A minibinder for a bacterial HTH-type transcriptional regulator

The starting design was an 81-residue minibinder that laid its strands and loops against helices and a neighbouring loop of a bacterial HTH-type transcriptional regulator.

Target sequence: MLVTREADYAIRCVLEVARAGHTNATRVALAQGISPTFLGKIVQSLAKAGILATRRGVGGGITLAKPPERFTLLDVIEAVEGRLAIIECLRSPEGCPHAEECPAFPYLELAQERLRDTLDVPFAELLQGAGVPPAEELLPPLEPRSAGNGHGARPRVRTPDPAAGGDA

Starting binder: EIYFENLGNFIFVEVNGIEYLLMEFQNSDGKIVFSISRADEEGIDFTRPSDDYYVVPNYDELSDEELKEQLKEALKEILAQ

Here is the predicted structure of the unmutated complex.
């Protein structure tokens, strides 16, 4: 699974910390409906990645370790999931053993790049409220297949179309 | 009567292959207390420590690493009872 429950909760956790400025794990867990054990693990991972700063004791808690302009949605996801990859071998340091002879591999590699580019959004942009731009604004223009994969506009950062799954 | 405030700090400690969640509280006397629960326990009460809690002596004098080690030793002693 590309985005798990851990990643979803990590995103919600960072949103809550950023909006509160200074909070603690108990308040985040209650606000987001997350079990304390699960949130504790997420906070540890985010702190290890340098996204959150934690301090124990009275007056302690959780803050952002750096401004939300300095890390991305992808950084938050990967802090809890590890390297995000569309297929398993693109995650592995050994790579994909049949890549050069597989006619599908160039398309999978391009899909991987687009997935990561789409999520490479400064986290500050998520903090501009609950609104997600309409899918038309965020989806790349459809390109004819004869245009080639290296030509044309790079996809702009877009929110996935929430209705796309309804056609199946 | 002693009251507790959850400070929101969670520490995970493993003893004998079992992971424990230690939650930081301050009591009404100003002392730092850690509530001890199994990490897989459902329905953990955040408003007060469990019956198995540990009052940290010299809290302000401990590094984070020293605190974690002290909590692990306290947990081992509690489990041996």
């Amino acid at each position: 699974m590309l985005v798990t429950r851990e990643a979803d909760y990590a995103i919600r956790c960072v949103l809550e910390v950023a909006r509160a400025g200074h909070t603690n794990a108990t308040r985040v867990a209650l606000a987001q409906g997350i079990s304390p054990t699960f949130l504790g693990k997420i906070v540890q991972s985010l702190a290890k990645a340098g996204i959150l700063a934690t301090r124990r004791g009275v007056g302690g808690g959780i803050t952002l370790a750096k401004p939300p302009e300095r890390f991305t949605l992808l950084d938050v996801i990967e802090a809890v999931e590890g390297r995000l990859a569309i297929i398993e071998c693109l995650r592995s340091p050994e790579g994909c053993p049949h890549a050069e002879e597989c006619p599908a591999f160039p398309y999978l590699e391009l899909a991987q790049e687009r997935l990561r580019d789409t999520l490479d959004v400064p986290f500050a942009e998520l903090l501009q409220g609950a609104g997600v731009p309409p899918a038309e604004e965020l989806l790349p223009p459809l390109e004819p297949r004869s245009a080639g994969n290296g030509h044309g506009a790079r996809p702009r950062v877009r929110t996935p179309d929430p209705a796309a799954g309804g056609d199946a | 009567e002693i009251y507790f405030e959850n400070l929101g700090n969670f520490i995970f400690v493993e003893v004998n292959g079992i992971e424990y969640l230690l939650m930081e509280f301050q009591n009404s006397d100003g002392k730092i207390v850690f509530s001890i629960s199994r990490a897989d326990e459902e329905g953990i009460d955040f408003t007060r420590p469990s019956d198995d809690y540990y009052v940290v002596p010299n809290y302000d004098e401990l590094s984070d690493e020293e605190l974690k080690e002290q909590l692990k030793e306290a947990l081992k002693e509690i489990l041996a009872q």

All structures and outcomes here were computed, with no affinity measurements behind them.

At the centre, the binder's F10 lay on target A25, P36 and G40, and its F12 on target T37, G40, K41 and Q44. Around them, binder G8 and A39 made backbone hydrogen bonds to target A25 and T37 respectively, binder N6 and F46 met target T26, and binder E19 formed a salt bridge with target K41. The target's R56–V58 loop was held by binder L7, N9, E24, Q26, Y59, L62, D64 and L67. Each mutant was made from, and compared with, the best design so far, called the template.

1. The first mutant was F12R/E24Q. F12 had covered target T37, G40, K41 and Q44, and E24 had hydrogen-bonded to the backbone of target G57. This pair was predicted to worsen binding severely, and no reliable placement on the target emerged. Arginine beside target K41 may have been repelled, or the lost carboxylate may have mattered, but the effects could not be separated.

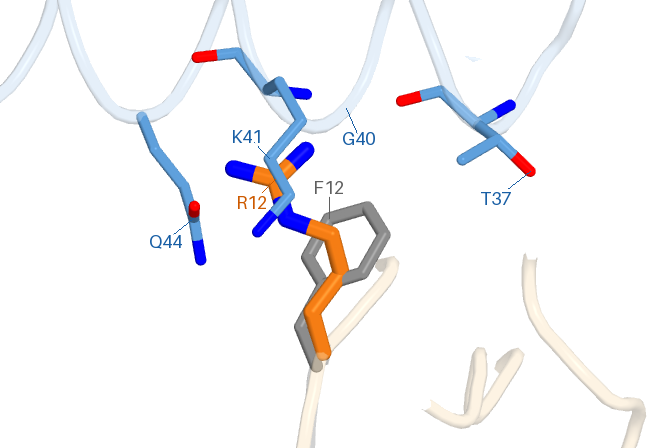
F12R overlaid on the earlier pose, with the old side chain gray, the new one orange and target T37, G40, K41 and Q44 blue. Throughout, dashed lines are the polar contacts of just the one model drawn; the discussion ignores those that don't recur across predictions.

2. F46P/E61D changed two loop residues: F46 had rested on target T26 and P36, while E61 had no lasting contact. In silico, the pair raised affinity greatly, and it became the template. Proline kept the same partners, D61 stayed clear, and binder Q26 left target V58. The contacts did not explain the gain; proline may have stiffened the loop, though neither mutation was tried alone.

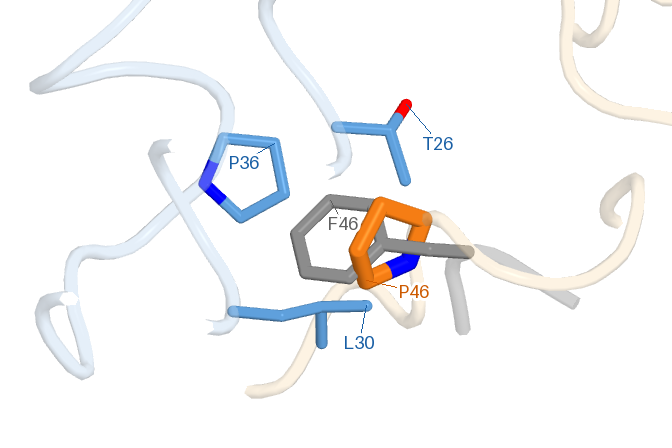
F46P with target T26, L30 and P36, the old binder overlaid on the new pose.

3. In F10L/R38Q, the phenylalanine had touched target A25, P36 and G40, and the arginine had no steady partner. The model's output was impaired binding. L10 kept target A25 and G40 but lost P36, Q38 made no steady contact, and the binder shifted. Leucine was perhaps too small to span the patch, although R38Q may have contributed.

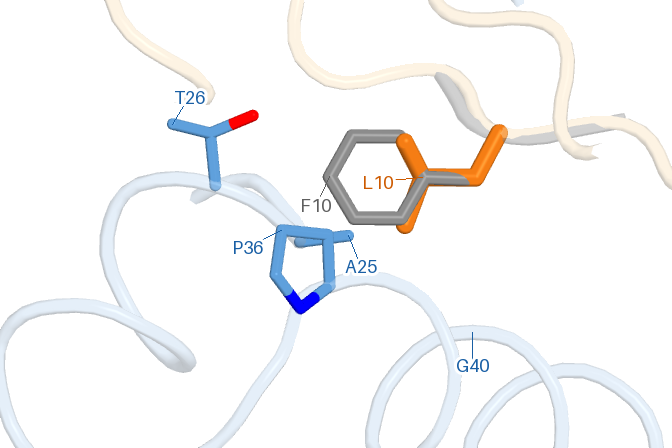
F10L with target A25, T26, P36 and G40.

4. Consider R38E/L79M, at strand and helix positions that had not consistently touched the target. It was predicted to worsen binding. Neither new residue engaged the target, yet the pose moved. With no direct contact to explain this, an indirect effect of the charge reversal or of altered internal packing was only a guess.

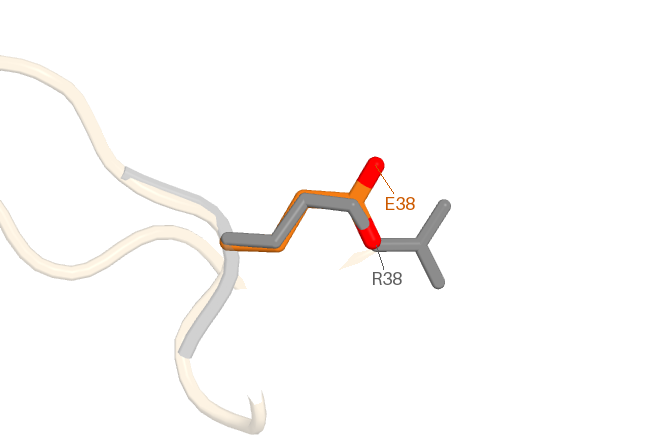
R38E, the old binder overlaid on the new pose, with no target residue near enough to draw.

5. M23I replaced a strand methionine that had leaned on target P36. In silico, affinity rose, and the mutation joined the template. I23 only grazed target T26, but the binder resettled so that its F10 reached T26 and the backbone of its P46 hydrogen-bonded to that same threonine. Beta-branched residues suit strands, and the benefit probably came through this reseating of the neighbours.

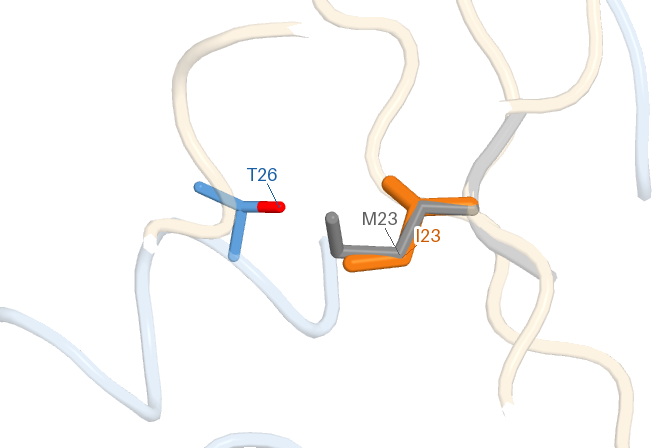
M23I with target T26, the old binder overlaid on the new pose.

6. E24R reversed the charge of the glutamate that had bonded to the backbone of target G57. The model returned severely impaired binding, with no trustworthy pose. An arginine side chain cannot accept a hydrogen bond as a carboxylate does, and it would bring positive charge near target R56. A need for the acid here would also fit the earlier mutant containing E24Q.

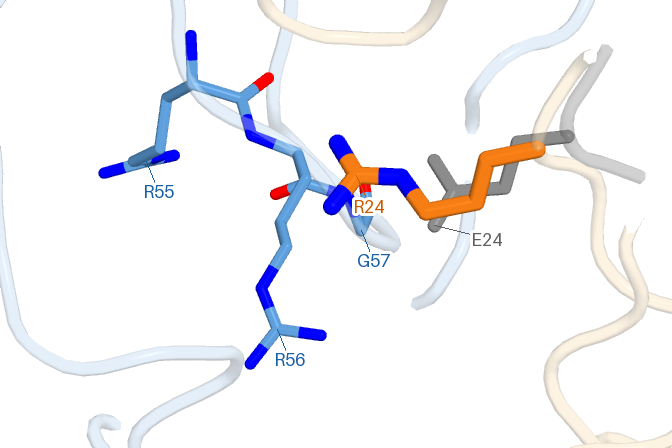
E24R overlaid on the earlier pose, with target R55, R56 and G57.

7. Next consider F12T/P46W. F12 had lain on target T37, G40 and K41, and P46 on target T26 and P36, with its backbone bonded to T26. Predicted binding was much worse. T12 kept only target G40, while W46 kept the packing without the hydrogen bond. In the shifted pose, binder F10 traded target T26 and P36 for L39, and binder I44 lost target P36. Either mutation could have unsettled the centre.

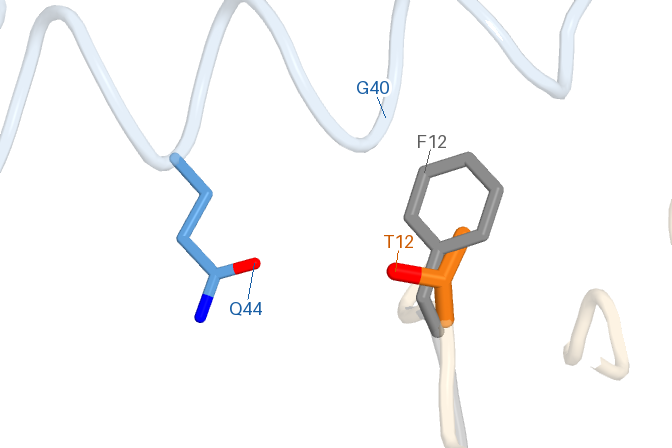
F12T with target G40 and Q44, the old binder overlaid on the new pose.

8. L21Y enlarged a strand leucine that had sat against target P36. In silico, affinity fell sharply. The tyrosine touched target P36 and T37 and hydrogen-bonded to the P36 backbone, but binder F10 lost target T26 and P36, and binder F12 lost target T37. The larger ring seemed to gain its contacts by crowding out both phenylalanines.

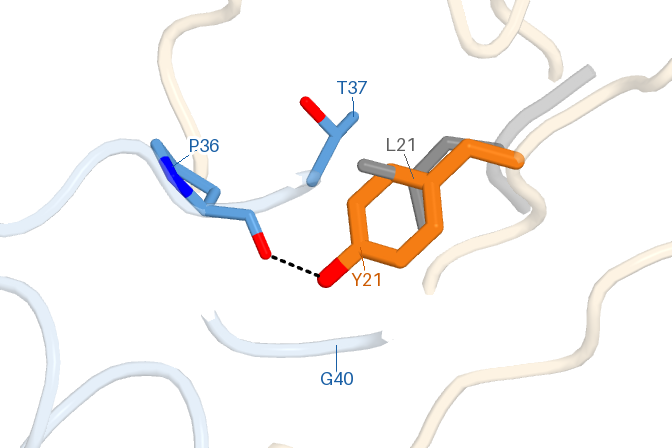
L21Y with target P36, T37 and G40.

9. A39R lengthened a loop alanine whose backbone had bonded to target T37. Modelled binding came out weaker. That bond disappeared, and the arginine lay along target T37 and K41, while binder L21 also reached T37. Placing a positive charge beside the target's lysine, together with the lost bond, probably outweighed the extra packing.

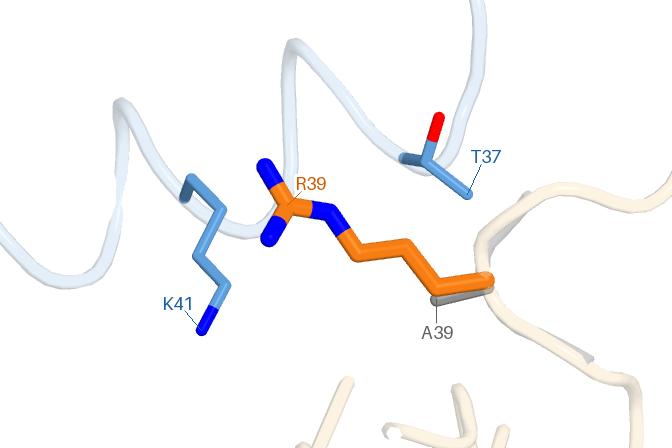
A39R with target T37 and K41.

10. Consider G8S, at the glycine that had paired backbone to backbone with target A25. It was expected to weaken binding. Serine touched target N24 and bonded to the backbones of target A25 and T26, but binder F10 came off T26. Even a small side chain apparently disturbed the close main-chain approach that glycine allowed.

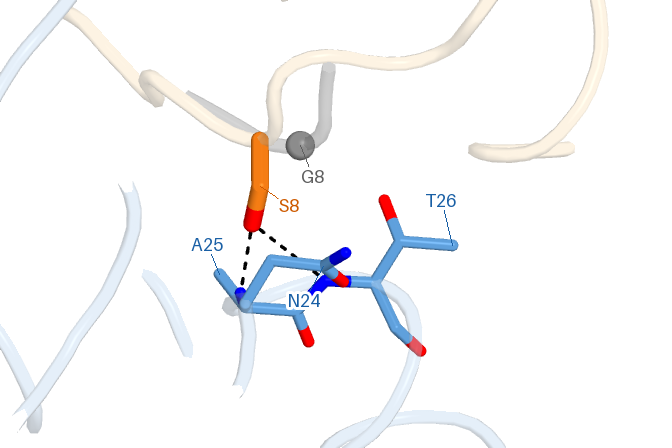
G8S with target N24, A25 and T26.

11. N6Q added a methylene to the asparagine that had both touched and hydrogen-bonded to target T26. In silico, it lowered affinity. Glutamine made the same interactions, so the contacts offered no explanation; the longer, more flexible side chain may simply have cost more to hold in place.

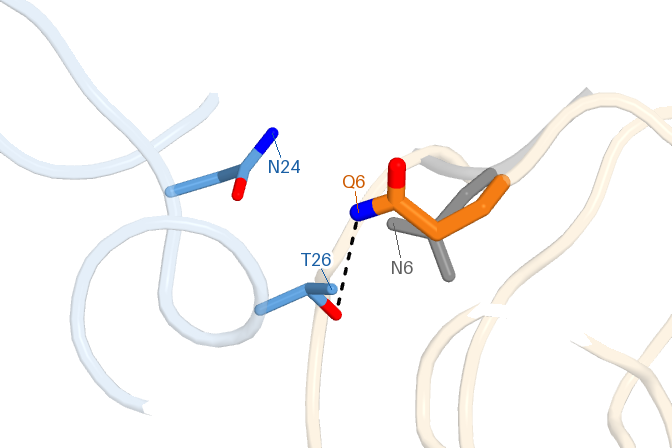
N6Q with target N24 and T26.

12. F10Y/F12W enlarged both central rings. F10 had covered target A25, T26, P36 and G40, and F12 target T37, G40 and K41. The model's output was greatly impaired binding. Y10 kept its partners and added a hydrogen bond to target T26, but W12 held only target K41, the pose moved, and binder P46 lost its bond to T26. Poor fit of the tryptophan was plausible, though the tyrosine could not be cleared.

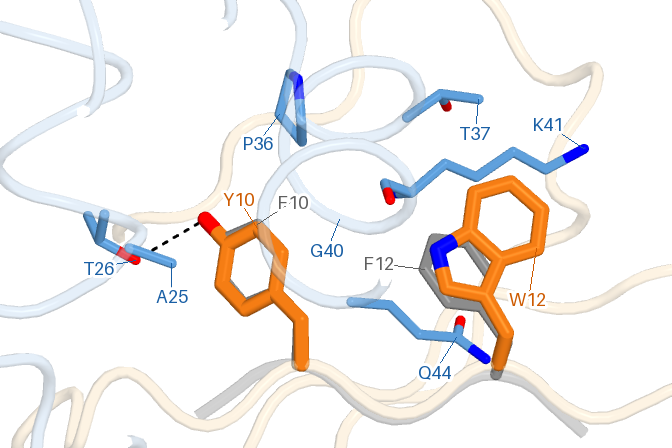
F10Y/F12W with target A25, T26, P36, T37, G40, K41 and Q44.

13. Now consider N6H, again at the asparagine that had touched and bonded to target T26. It was predicted to improve binding and was carried into the template. Histidine stayed against T26 without the hydrogen bond, so no added contact accounted for the gain. A compact, polar ring perhaps fitted this edge better than either amide.

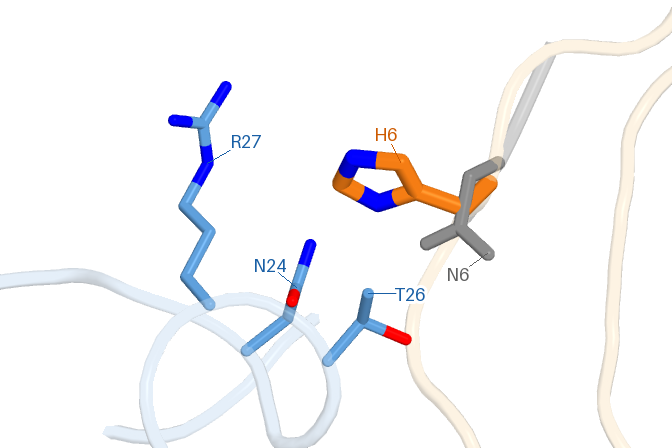
N6H with target N24, T26 and R27.

14. F10N put a small amide in place of the ring spanning target A25, T26, P36 and G40. In silico, affinity dropped steeply. The asparagine merely brushed target A25, P36 and G40. Made alone, this mutation supported what F10L had suggested: this largely nonpolar patch seemed to need a broad hydrophobic cover.

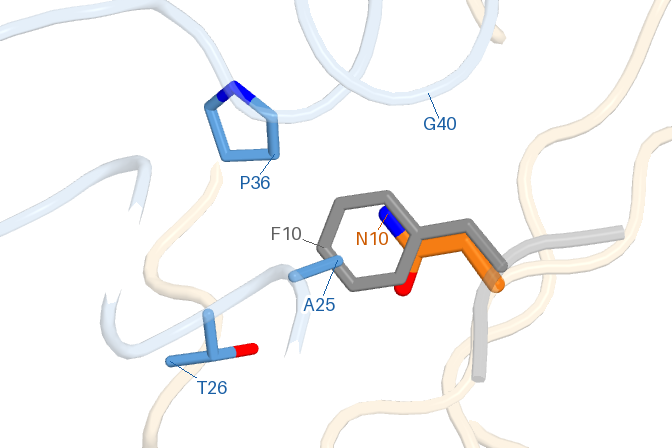
F10N with target A25, T26, P36 and G40.

15. L21D/S63D introduced acids where L21 had rested on target P36 and S63 had just grazed target R56. The model gave far poorer binding and could not place the binder with any certainty. Burying a carboxylate against the target's proline was the likelier cause, but the share of S63D remained unknown.

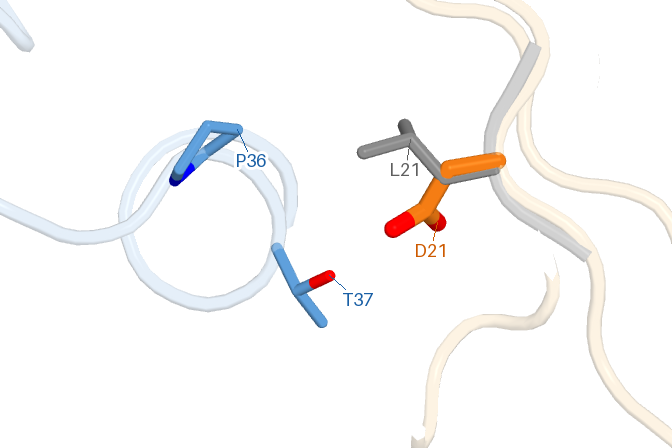
L21D overlaid on the earlier pose, with target P36 and T37.

16. Consider P46T, at the proline that had touched target T26 and P36 and bonded through its backbone to T26. Predicted binding worsened greatly. Threonine kept the packing but not the bond; binder F10 lost target T26 and G40, and binder I44 lost target P36. Proline probably held the loop in a shape that phenylalanine, tryptophan and threonine supported less well.

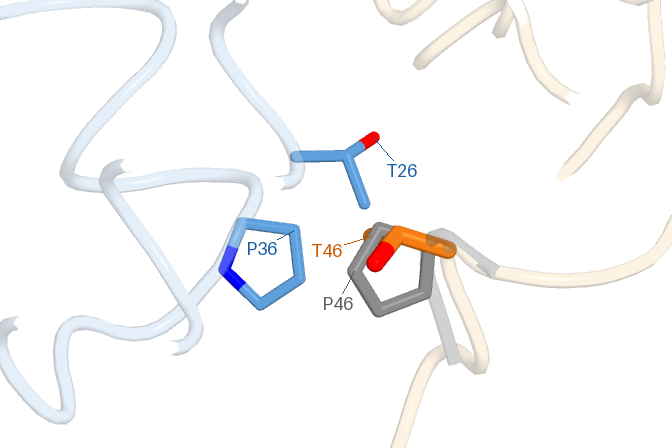
P46T with target T26 and P36.

17. H6F exchanged the histidine lying on target T26 for a larger, nonpolar ring. In silico, affinity was much lower. The phenylalanine found no lasting contact, and the binder shifted. Aromatic character alone was evidently insufficient; the size or polarity of histidine probably mattered as well.

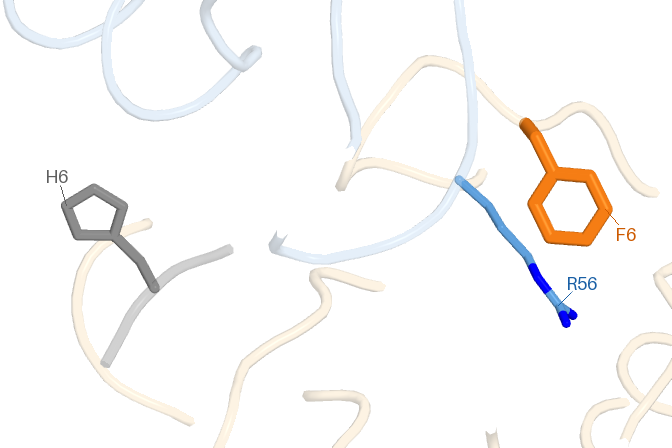
H6F with target R56, the old binder overlaid on the new pose.

18. L67P placed proline in the binder's helix, where leucine had pressed against target R56. The model's output was severely impaired binding. P67 scarcely reached R56 and the pose moved. Binder N9 left R56 for a hydrogen bond to the backbone of target R55, and binder T47 lost target L30. Proline likely both removed support for the target's arginine and distorted the helix.

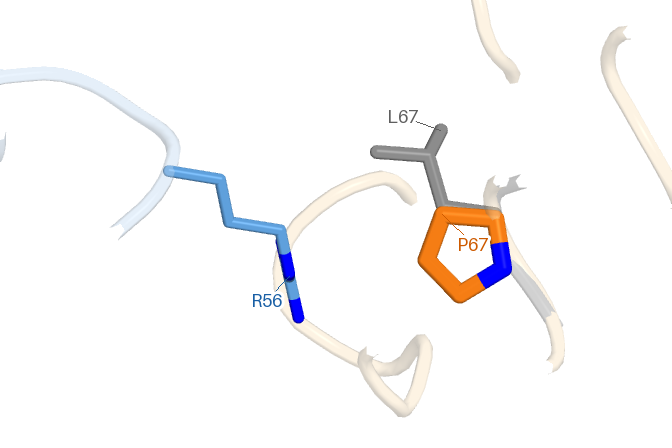
L67P with target R56, the old binder overlaid on the new pose.

The best design was mutant 13, carrying N6H/M23I/F46P/E61D. It was predicted to bind far better than the start, and its interface was modelled with confidence.

Final binder: EIYFEHLGNFIFVEVNGIEYLLIEFQNSDGKIVFSISRADEEGIDPTRPSDDYYVVPNYDDLSDEELKEQLKEALKEILAQ

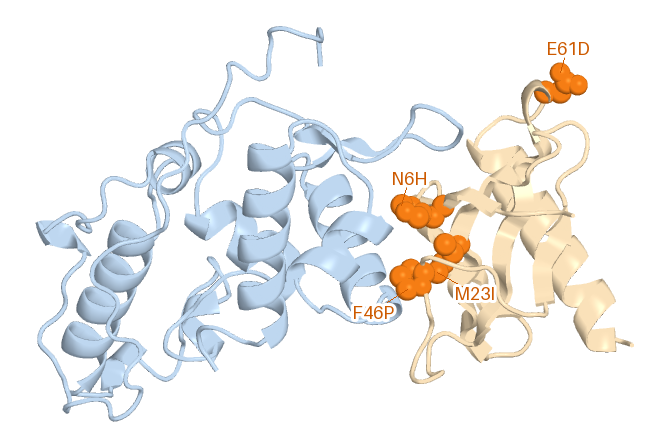
The whole final complex, with the target pale blue, the binder pale orange and the side chains that differ from the start as orange spheres.

The predictions favored a closely fitted hydrophobic centre: phenylalanines at binder positions 10 and 12 and leucine at 21, covering the target's P36–K41 helix face and nearby A25 and T26. Beside it, they favored glycine at binder position 8 for backbone pairing, proline at 46 to shape the loop, a compact polar histidine at 6, and isoleucine at 23, which seemed to act through its neighbours. Binder D61 came along with the proline and had no demonstrated role of its own.

At the target's R56–G57 loop, the predictions favored an acid at binder position 24 and a helix-compatible leucine at 67. Binder Y59 and the salt bridges from binder E19 and D64 to target K41 and R56 persisted, but went untested. The predictions argued against positive charge near those basic target residues, against shrinking, enlarging or adding polarity to the central side chains, and against proline at 67. Added contacts brought no predicted benefit where they came with F10 losing part of its hold on the target.